How does a nanobody grip a surface where greasy strand side chains lie beside polar loops? The site on this DUF5678 domain-containing protein from Methanococcus maripaludis mixes valines and leucines with serines, asparagines and an arginine, and any polar group a binder covers must give up some of its water.

Target sequence: MPQGTLFNLKMGYNVVNGIKKPRLQLPRTYDSWIGEYVYISSVNGNIVLSISKLNESDVKRKISYFSNAKVKRPVIVIPDEYSSWVECPILVRIYNCGLIVVAKSE

Starting nanobody sequence: EVQLVESGGGLVQPGGSLRLSCAASGRFVSYFPMGWYRQAPGKGRELVAGISSDGGSTGYADSVKGRFTISRDNAKNTLYLQMNSLRPEDTAVYYCAFNISVTDSVYDLDYAYWGQGTLVTVSS

Structure prediction before any mutation:
């Protein structure tokens, strides 16, 4: 049986110099992950975020939050090569061991 | 890093048996489906068998049903293929394959990780 929890979400963004930059906002139930680091990989077109490297070239990102909200939500800055995913519906499967798999919905 | 290493290939007579193994490395390998593919000389790779992450679902190519059995041991991060009643047309390089996706399908997987392969030769 698959162990991860599946969510239907939308890829978020920040605006930087007029350009929408992709960000992944996790459900608030994962707020204890704020401050931890993940490595981000591209695996067969999917975004994979993991506490362990999957590939040597993986980039490292801190799980952060927006400080202007009453309730902190975990947020991860997604590399710019995924800018076309901004505002697209996504499937996100989250494993409590520290693995997140993200695919575009279609 | 994810790595896959196949072993157990060799020369065997028709009607014989072989057991292939694939030693997988990587922290999350047991979370996702795996499969065996083969490639005969001059042909494309074809799916032989697939298995779900927990081993509860399996799928086989029609040409090997009833003769081959796929299994996995997630405590050892190892994938197996038991090949019985081997025929000359089973001669091929056999590859272990692995992907990470949001689904747990045993068929029609796009694979991102492959082993180097192990040669199986079935000949008199």
């Amino acid at each position: 049986m698959p162990q991860g929890t599946l969510f239907n979400l939308k890829m978020g963004y920040n605006v930087v110099n007029g350009i929408k930059k992709p960000r992944l906002q996790l459900p608030r139930t994962y707020d204890s992950w704020i401050g931890e680091y993940v490595y981000i990989s591209s695996v067969n077109g999917n975004i994979v975020l993991s506490i362990s490297k999957l590939n040597e070239s993986d980039v490292k990102r801190k799980i952060s939050y927006f400080s202007n909200a009453k309730v902190k939500r975990p947020v991860i800055v997604i590399p710019d090569e995924y800018s076309s995913w901004v505002e697209c519906p996504i499937l996100v499967r989250i494993y409590n061991c520290g693995l997140i798999v993200v695919a575009k919905s279609e | 890093e994810v790595q896959l290493v196949e072993s157990g290939g060799g020369l065997v007579q028709p009607g014989g048996s072989l057991r292939l193994s694939c030693a997988a490395s990587g922290r999350f390998v047991s979370y996702f489906p795996m499969g065996w593919y083969r490639q005969a000389p001059g042909k494309g790779r074809e799916l032989v068998a697939g298995i779900s992450s927990d081993g509860g679902s399996t799928g086989y190519a029609d040409s090997v049903k009833g003769r081959f059995t796929i299994s996995r041991d997630n405590a050892k991060n190892t994938l197996y293929l038991q090949m019985n009643s081997l025929r000359p047309e089973d001669t091929a390089v056999y590859y272990c394959a692995f992907n990470i996706s949001v689904t747990d399908s045993v068929y029609d997987l796009d694979y991102a990780y492959w082993g180097q392969g192990t040669l199986v030769t079935v000949s008199s």

Residues are numbered sequentially along each chain, without an antibody numbering scheme. All structures and binding changes here are computed, not measured. Each round makes one or more replacements in the incumbent, the best design so far, and is compared with it.

Q: Binder Ile100 in CDR3 touches target Val48 and Val101, while binder Val102 meets target Val101 and Ala103 and hydrogen-bonds through its backbone to Arg93. What does Ile100→Leu + Val102→Leu do?

A: Predicted binding is reduced, and the starting design stays. No reliable bound arrangement emerges, so contacts cannot explain the loss, and neither replacement can be singled out.

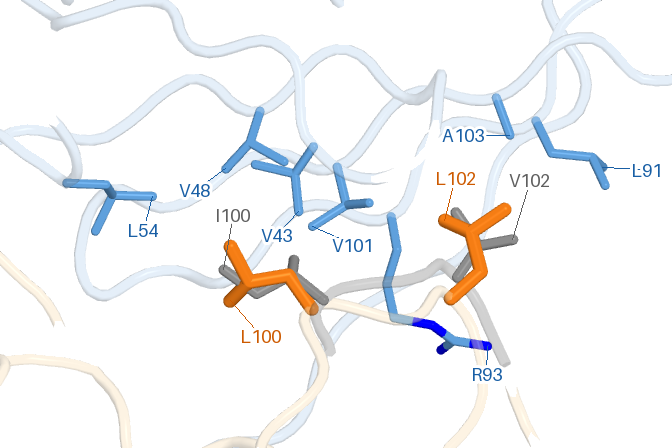
Ile100→Leu + Val102→Leu near target Val48, Arg93 and Val101, with old side chains gray, new ones orange and target residues blue. Here and below, any dashes link polar atoms that lie close in one sampled model; the text counts only contacts that most of the models share.

Q: What if Ile100→Tyr alone replaces the side chain lying against target Val48 and Val101?

A: The predicted gain is large, and this becomes the incumbent. Tyr100 keeps target Val48 and trades Val101 for Val43 and Leu54, suggesting that the ring spans this hydrophobic patch better. Binder Glu1 also gains a backbone-to-backbone hydrogen bond with target Leu54, while binder Phe28 reaches target Leu54 and binder Tyr31 reaches target Leu99.

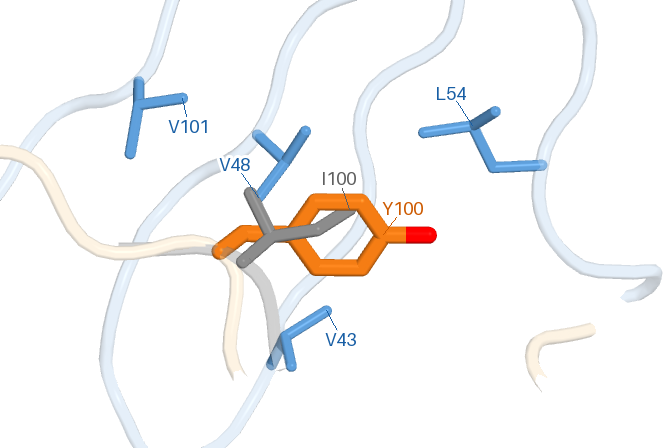
Ile100→Tyr with target Val43, Val48, Leu54 and Val101.

Q: Binder Phe28 in CDR1 now touches target Leu54, Cys97 and Leu99, and binder Val102 rests against the target's Leu91, Val101, Val102 and Ala103. How does Phe28→Tyr + Val102→Ile fare?

A: It outperforms in silico, and both replacements are kept. Tyr28 holds both target leucines, leaves Cys97 and hydrogen-bonds to Ser50. Ile102 keeps the backbone bond to target Arg93 and nestles among Leu6, Leu91, Val92, Arg93, Val101 and Ala103. The added hydroxyl, the fuller packing or both may be responsible.

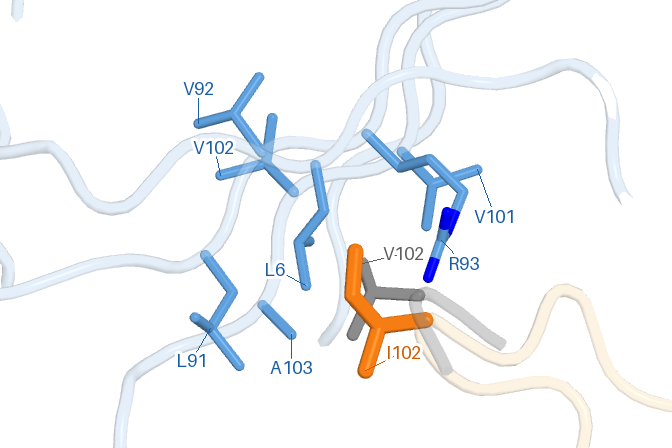
Val102→Ile with target Leu6, Leu91, Val92, Arg93 and their neighbors.

Q: Binder Phe32 in CDR1 lies on target Leu99 and Val101, and binder Ala112 in CDR3 meets target Asn44. What follows from Phe32→Tyr + Ala112→His?

A: A large predicted loss follows, and the pair is dropped. The nanobody can no longer be placed with confidence. A hydroxyl among hydrophobic groups or a bulky ring in alanine's place could each be costly, but this round cannot separate them.

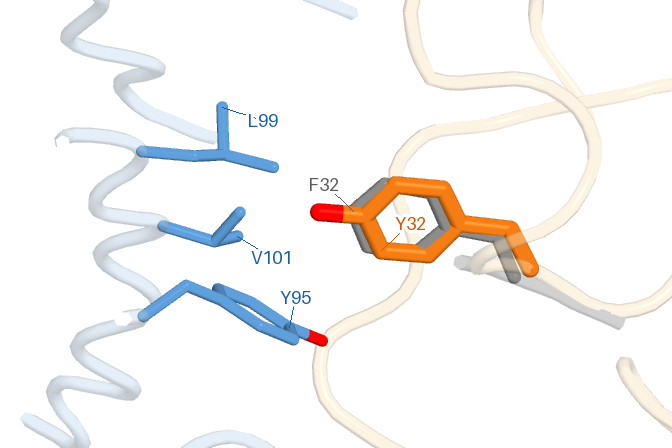
Phe32→Tyr with target Tyr95, Leu99 and Val101.

Q: Binder Tyr31 in CDR1 touches target Tyr95, Cys97 and Leu99, whereas binder Asp104 in CDR3 has no lasting partner on the target. What comes of Tyr31→Phe + Asp104→Asn?

A: Predicted binding is essentially unchanged, so the incumbent stays. Phe31 keeps those contacts and adds target Pro2, while binder Asn104 remains unengaged. The hydroxyl at position 31 appears dispensable.

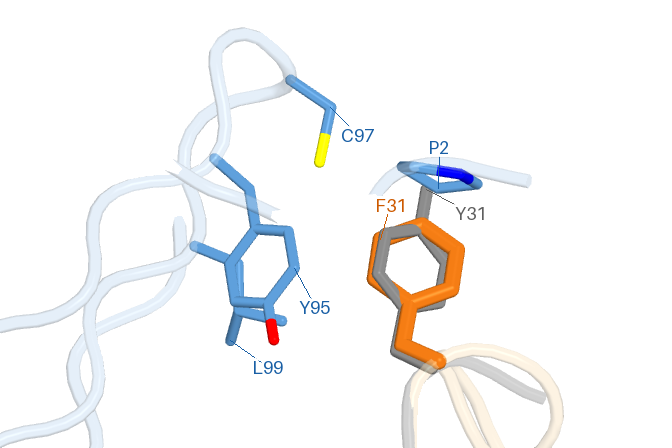
Tyr31→Phe with target Pro2, Tyr95, Cys97 and Leu99.

Q: Binder Ile102 sits among target Leu6, Leu91, Val92, Arg93, Val101 and Ala103. What is the effect of Ile102→Tyr?

A: The variant ranks far lower. Tyr102 preserves the backbone bond to target Arg93, but its packing shrinks to Leu91 and Ala103. A long, flat ring probably cannot settle where the compact, branched isoleucine does.

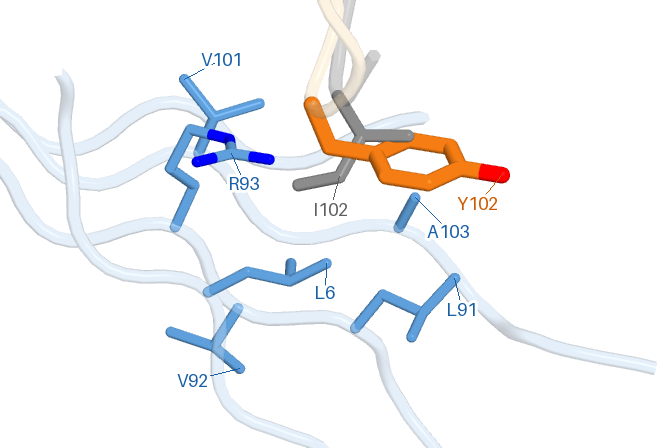
Ile102→Tyr with target Leu6, Leu91, Arg93 and Ala103.

Q: Binder Tyr111 in CDR3 only grazes target Asn44. How does Tyr111→Pro compare?

A: It is computed to be favorable and is carried forward. The backbone of Pro111 hydrogen-bonds to target Asn44, although binder Tyr31 loses touch with target Leu99. Proline restricts backbone rotation and may hold the loop so that its carbonyl faces the asparagine.

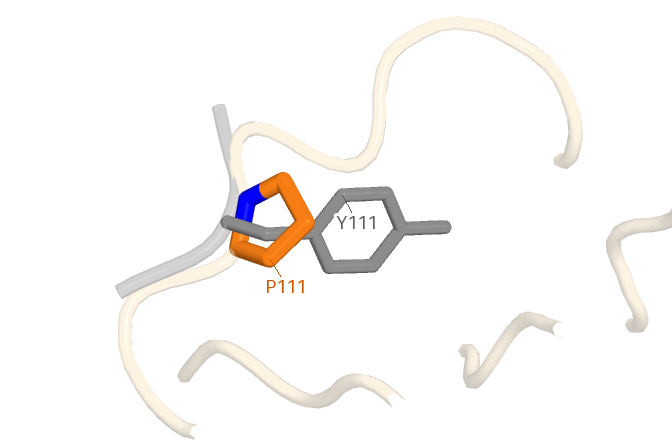
Tyr111→Pro, with no target residue near enough to be drawn.

Q: What happens when Ile102→Ala shortens the side chain surrounded by target Leu6, Leu91, Val101 and their neighbors?

A: Predicted binding is sharply reduced. Ala102 retains only the backbone bond to target Arg93. New contacts from binder Arg27 to target Leu54 and from binder Tyr31 to target Leu99 do not compensate, which suggests that filling this hydrophobic space matters greatly.

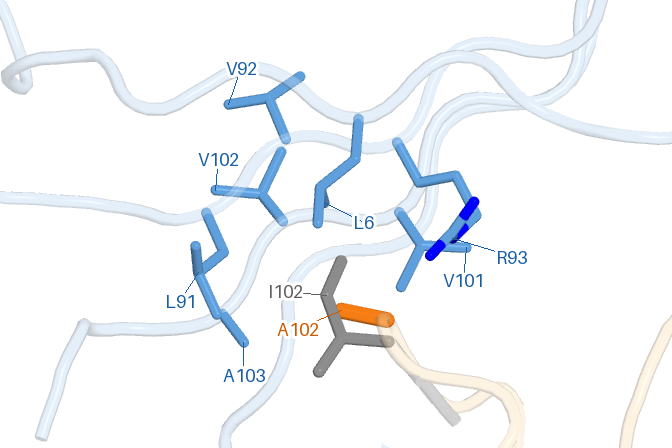
Ile102→Ala with target Leu6, Leu91, Arg93 and Val101.

Q: In the incumbent, binder Tyr31 touches target Pro2, Tyr95 and Cys97. What does Tyr31→Trp bring?

A: It underperforms in silico. Trp31 keeps all those partners and adds target Leu99, so the contacts do not explain the loss. Touching more of the target need not mean fitting it better.

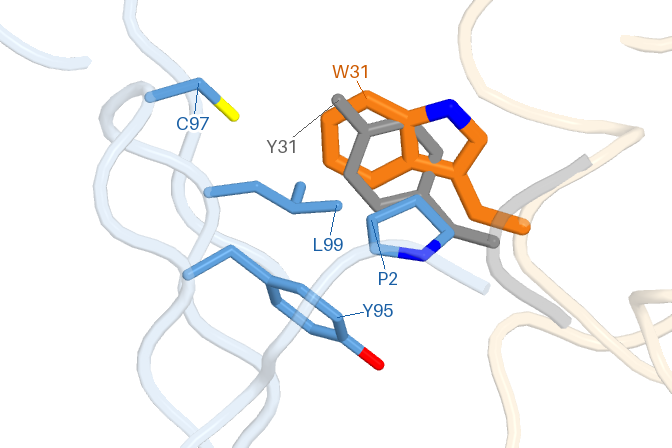
Tyr31→Trp with target Pro2, Tyr95, Cys97 and Leu99.

Q: Binder Tyr28 hydrogen-bonds to target Ser50 and leans on Leu54 and Leu99. Where does Tyr28→Thr place the design?

A: It ranks lower. Thr28 keeps only target Leu99, presumably because it is too short to reach the others. Binder Arg27 also loses its packing against target Ser52, as does binder Ile102 against target Val92.

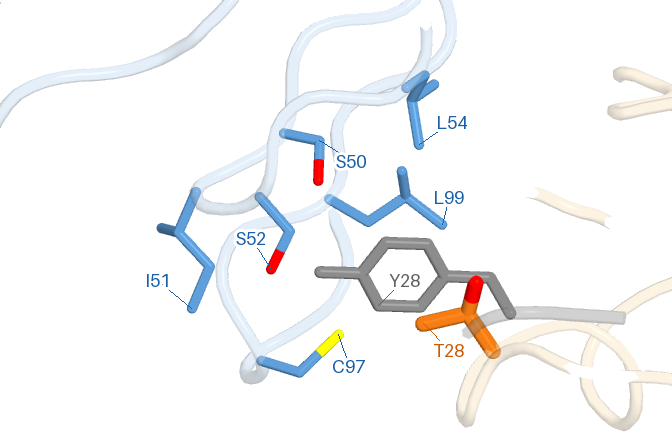
Tyr28→Thr with target Ser50, Ser52, Leu54 and Leu99.

Q: And what of Tyr28→Asn, replacing the same ring between target Ser50, Leu54 and Leu99?

A: This is computed to be strongly unfavorable. Asn28 makes no persistent contact with the target. Binder Arg27 exchanges its packing against target Ser52 for hydrogen bonds to Ser50 and the Ser52 backbone. The short, polar amide probably suits the leucines even less than threonine, which at least offers a methyl group.

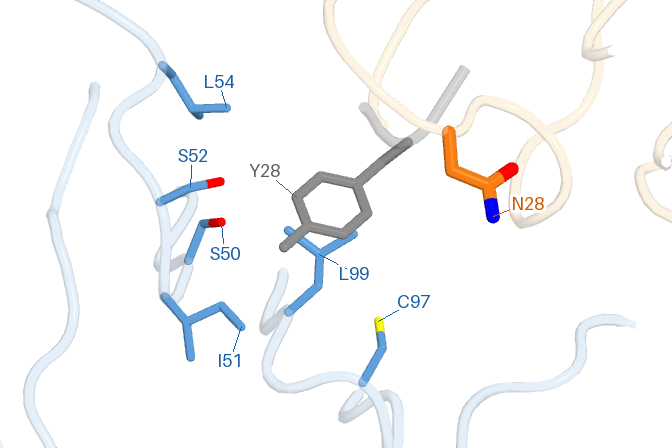
Tyr28→Asn with target Ser50, Ser52, Leu54 and Leu99.

Q: Binder Thr103 in CDR3 just brushes target Arg93. What does Thr103→Ser do?

A: It ranks about level and is not adopted. Ser103 makes the same glancing contact, and binder Phe32 loses target Tyr95. The threonine's methyl group seems to contribute little.

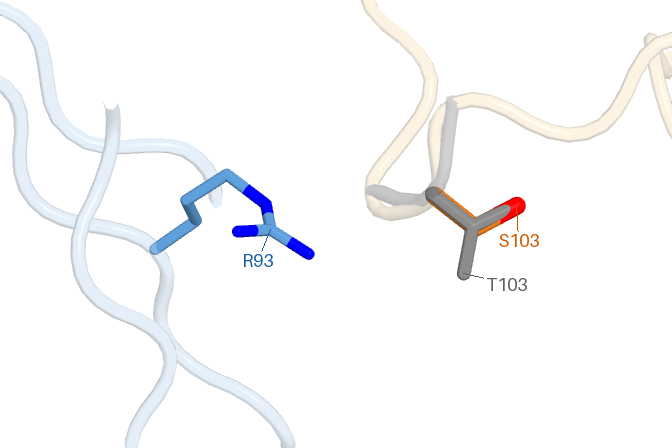
Thr103→Ser beside target Arg93.

Q: Binder Tyr100 covers target Val43, Val48 and Leu54, and binder Ala112 touches target Asn44. How does Tyr100→Val + Ala112→Gln fare?

A: The predicted loss is large. Val100 reaches only target Val43, while binder Gln112 touches target Val43 and Asn44 and hydrogen-bonds to the latter. Among other shifts, binder Tyr28 gives up target Ser50 and Leu54 for a bond to the Ile51 backbone, and binder Glu1 approaches the like-charged target Glu56. Removing the ring is a plausible cause, though the two replacements are not tested apart.

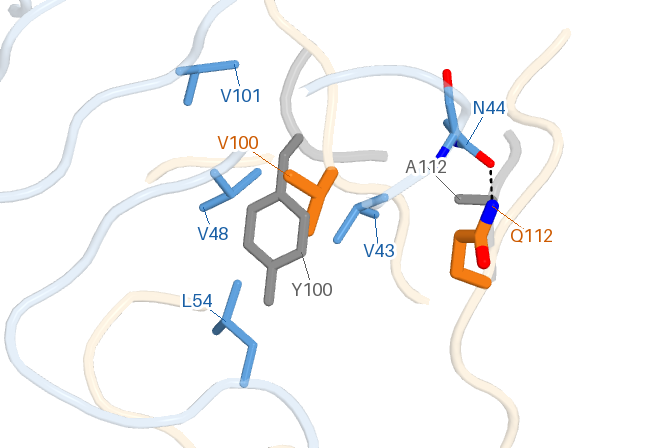
Tyr100→Val + Ala112→Gln with target Val43, Asn44, Val48 and Leu54.

Q: Tyr100→Ile restores the starting residue where the ring meets target Val43, Val48 and Leu54. What results?

A: The design underperforms in silico by a wide margin. Ile100 keeps target Val48 and Leu54 but misses Val43. Binder Tyr28 again loses its bond to target Ser50, and binder Tyr31 loses target Pro2. The tyrosine at position 100 may therefore help seat CDR1 as well as cover its own patch.

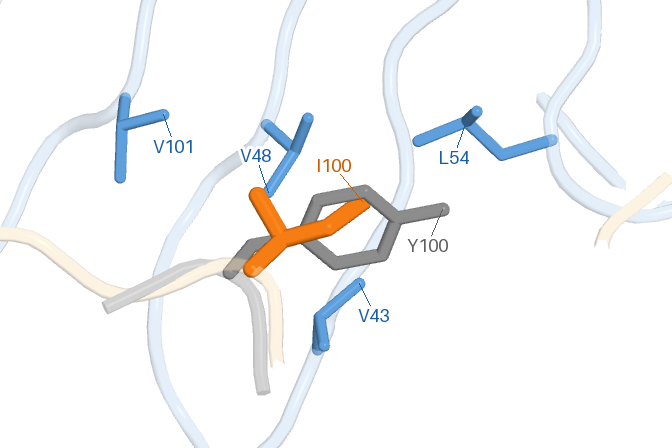
Tyr100→Ile with target Val43, Val48, Leu54 and Val101.

Q: Binder Arg27 in CDR1 lies against target Ser52 and hydrogen-bonds to it. What is the effect of Arg27→Lys?

A: Predicted binding is about unchanged, and arginine stays. Lys27 keeps both interactions and also touches target Leu54. Either long, positively charged hydrogen-bond donor apparently serves here.

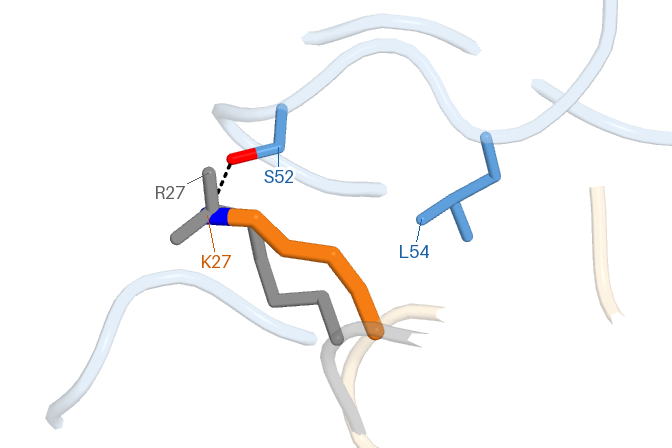
Arg27→Lys with target Ser52 and Leu54.

Q: Binder Tyr31 meets target Pro2, Tyr95 and Cys97, and binder Asp54 in CDR2 touches target Met1. What follows from Tyr31→Ile + Asp54→Glu?

A: The pair is computed to be unfavorable. Ile31 keeps target Pro2 and Tyr95 but swaps Cys97 for Met1. Binder Glu54 still touches target Met1, and binder Arg27 gains target Leu54. Losing the flat ring may be the cost, but the longer acid cannot be ruled out.

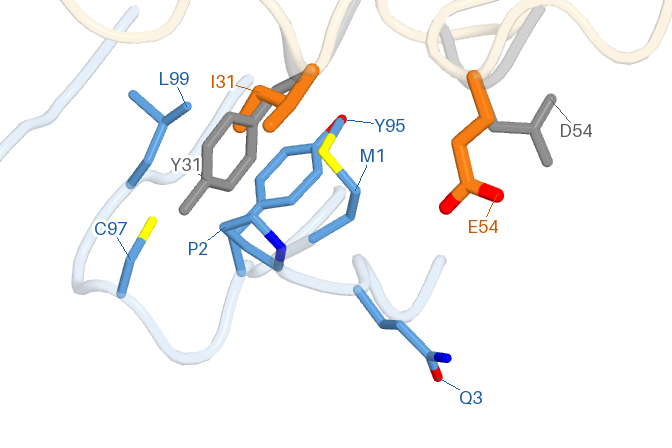
Tyr31→Ile + Asp54→Glu with target Met1, Pro2, Tyr95 and Cys97.

Q: Binder Asp110 in CDR3 hydrogen-bonds through its backbone to target Asn44. How does Asp110→Tyr compare?

A: There is no clear predicted gain or loss, and the incumbent stands. Tyr110 makes the same bond. Because the main chain supplies it, the side chain's size and charge probably matter little.

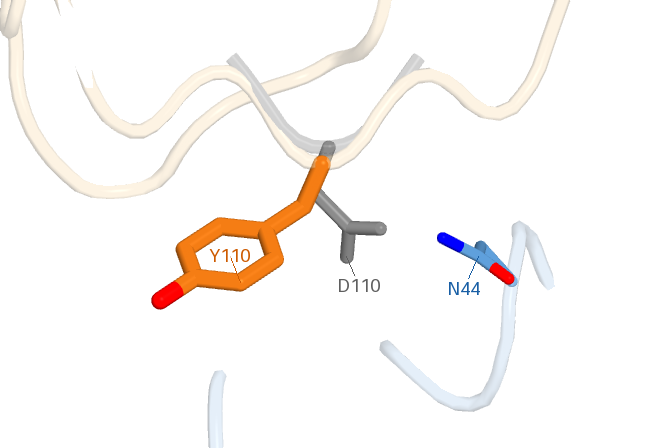
Asp110→Tyr beside target Asn44.

Q: Binder Ala112 sits against target Asn44. What comes of Ala112→Ile?

A: Predicted binding is reduced. Ile112 touches target Val43 instead, binder Tyr113 loses that same valine, and binder Asp110 loses its bond to target Asn44. The extra bulk seems to displace this stretch of CDR3, and a new backbone bond from binder Tyr100 to target Asn46 does not make up for it.

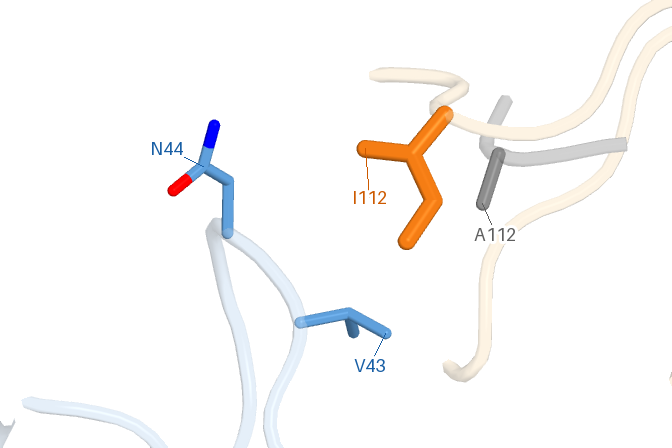
Ala112→Ile with target Val43 and Asn44.

Q: What does Tyr100→Arg do where the binder's ring lies across target Val43, Val48 and Leu54?

A: It ranks far lower and is discarded. There is no dependable model of the complex from which to read contacts. A likely reason is the cost of burying a charge against hydrophobic side chains.

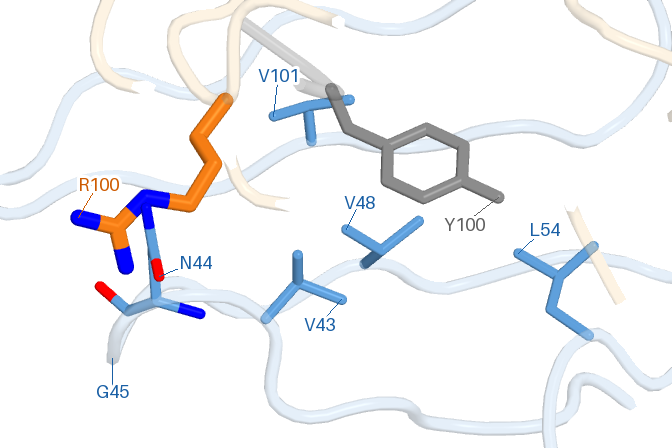
Tyr100→Arg laid onto the earlier design's pose, near target Val43, Val48 and Leu54.

The best design overall is the incumbent from the seventh round, carrying Phe28→Tyr + Ile100→Tyr + Val102→Ile + Tyr111→Pro. Its predicted binding is greatly improved over the start, and its interface is modelled with confidence.

Final nanobody sequence: EVQLVESGGGLVQPGGSLRLSCAASGRYVSYFPMGWYRQAPGKGRELVAGISSDGGSTGYADSVKGRFTISRDNAKNTLYLQMNSLRPEDTAVYYCAFNYSITDSVYDLDPAYWGQGTLVTVSS

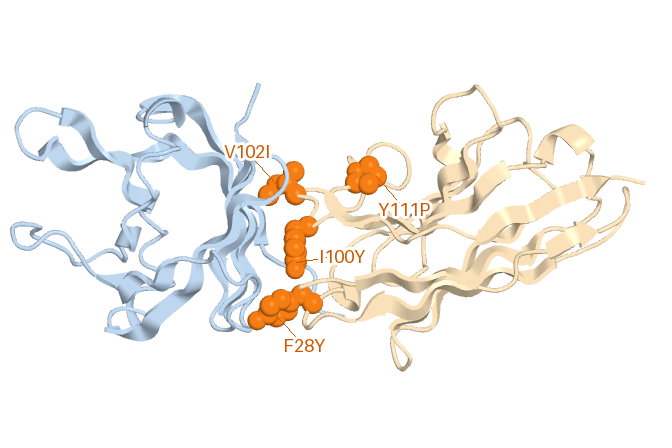
The final complex, with the target pale blue, the binder pale orange and side chains that differ from the start as orange spheres.

The predictions favor a binder that covers this target's hydrophobic patches with closely matched shapes, chiefly at binder positions 100, 102 and 28. Position 100 does best with tyrosine across target Val43, Val48 and Leu54. Position 102 suits isoleucine, which fills the space around target Leu6, Leu91 and Val101 while its backbone bonds to Arg93. Position 28 favors tyrosine, long enough to lie against target Leu54 and Leu99 and offer a hydroxyl to Ser50.

Around these, the predictions favor a single aromatic ring at binder position 31, proline at 111 and a small residue at 112, with the CDR3 backbone bonding to target Asn44. Binder Phe32 is retained, though never varied alone. Lysine at binder position 27, serine at 103 and tyrosine at 110 are tolerated without benefit. The choices to avoid are arginine or a smaller aliphatic residue at 100, alanine or tyrosine at 102, short polar residues at 28, tryptophan at 31 and added bulk at 112.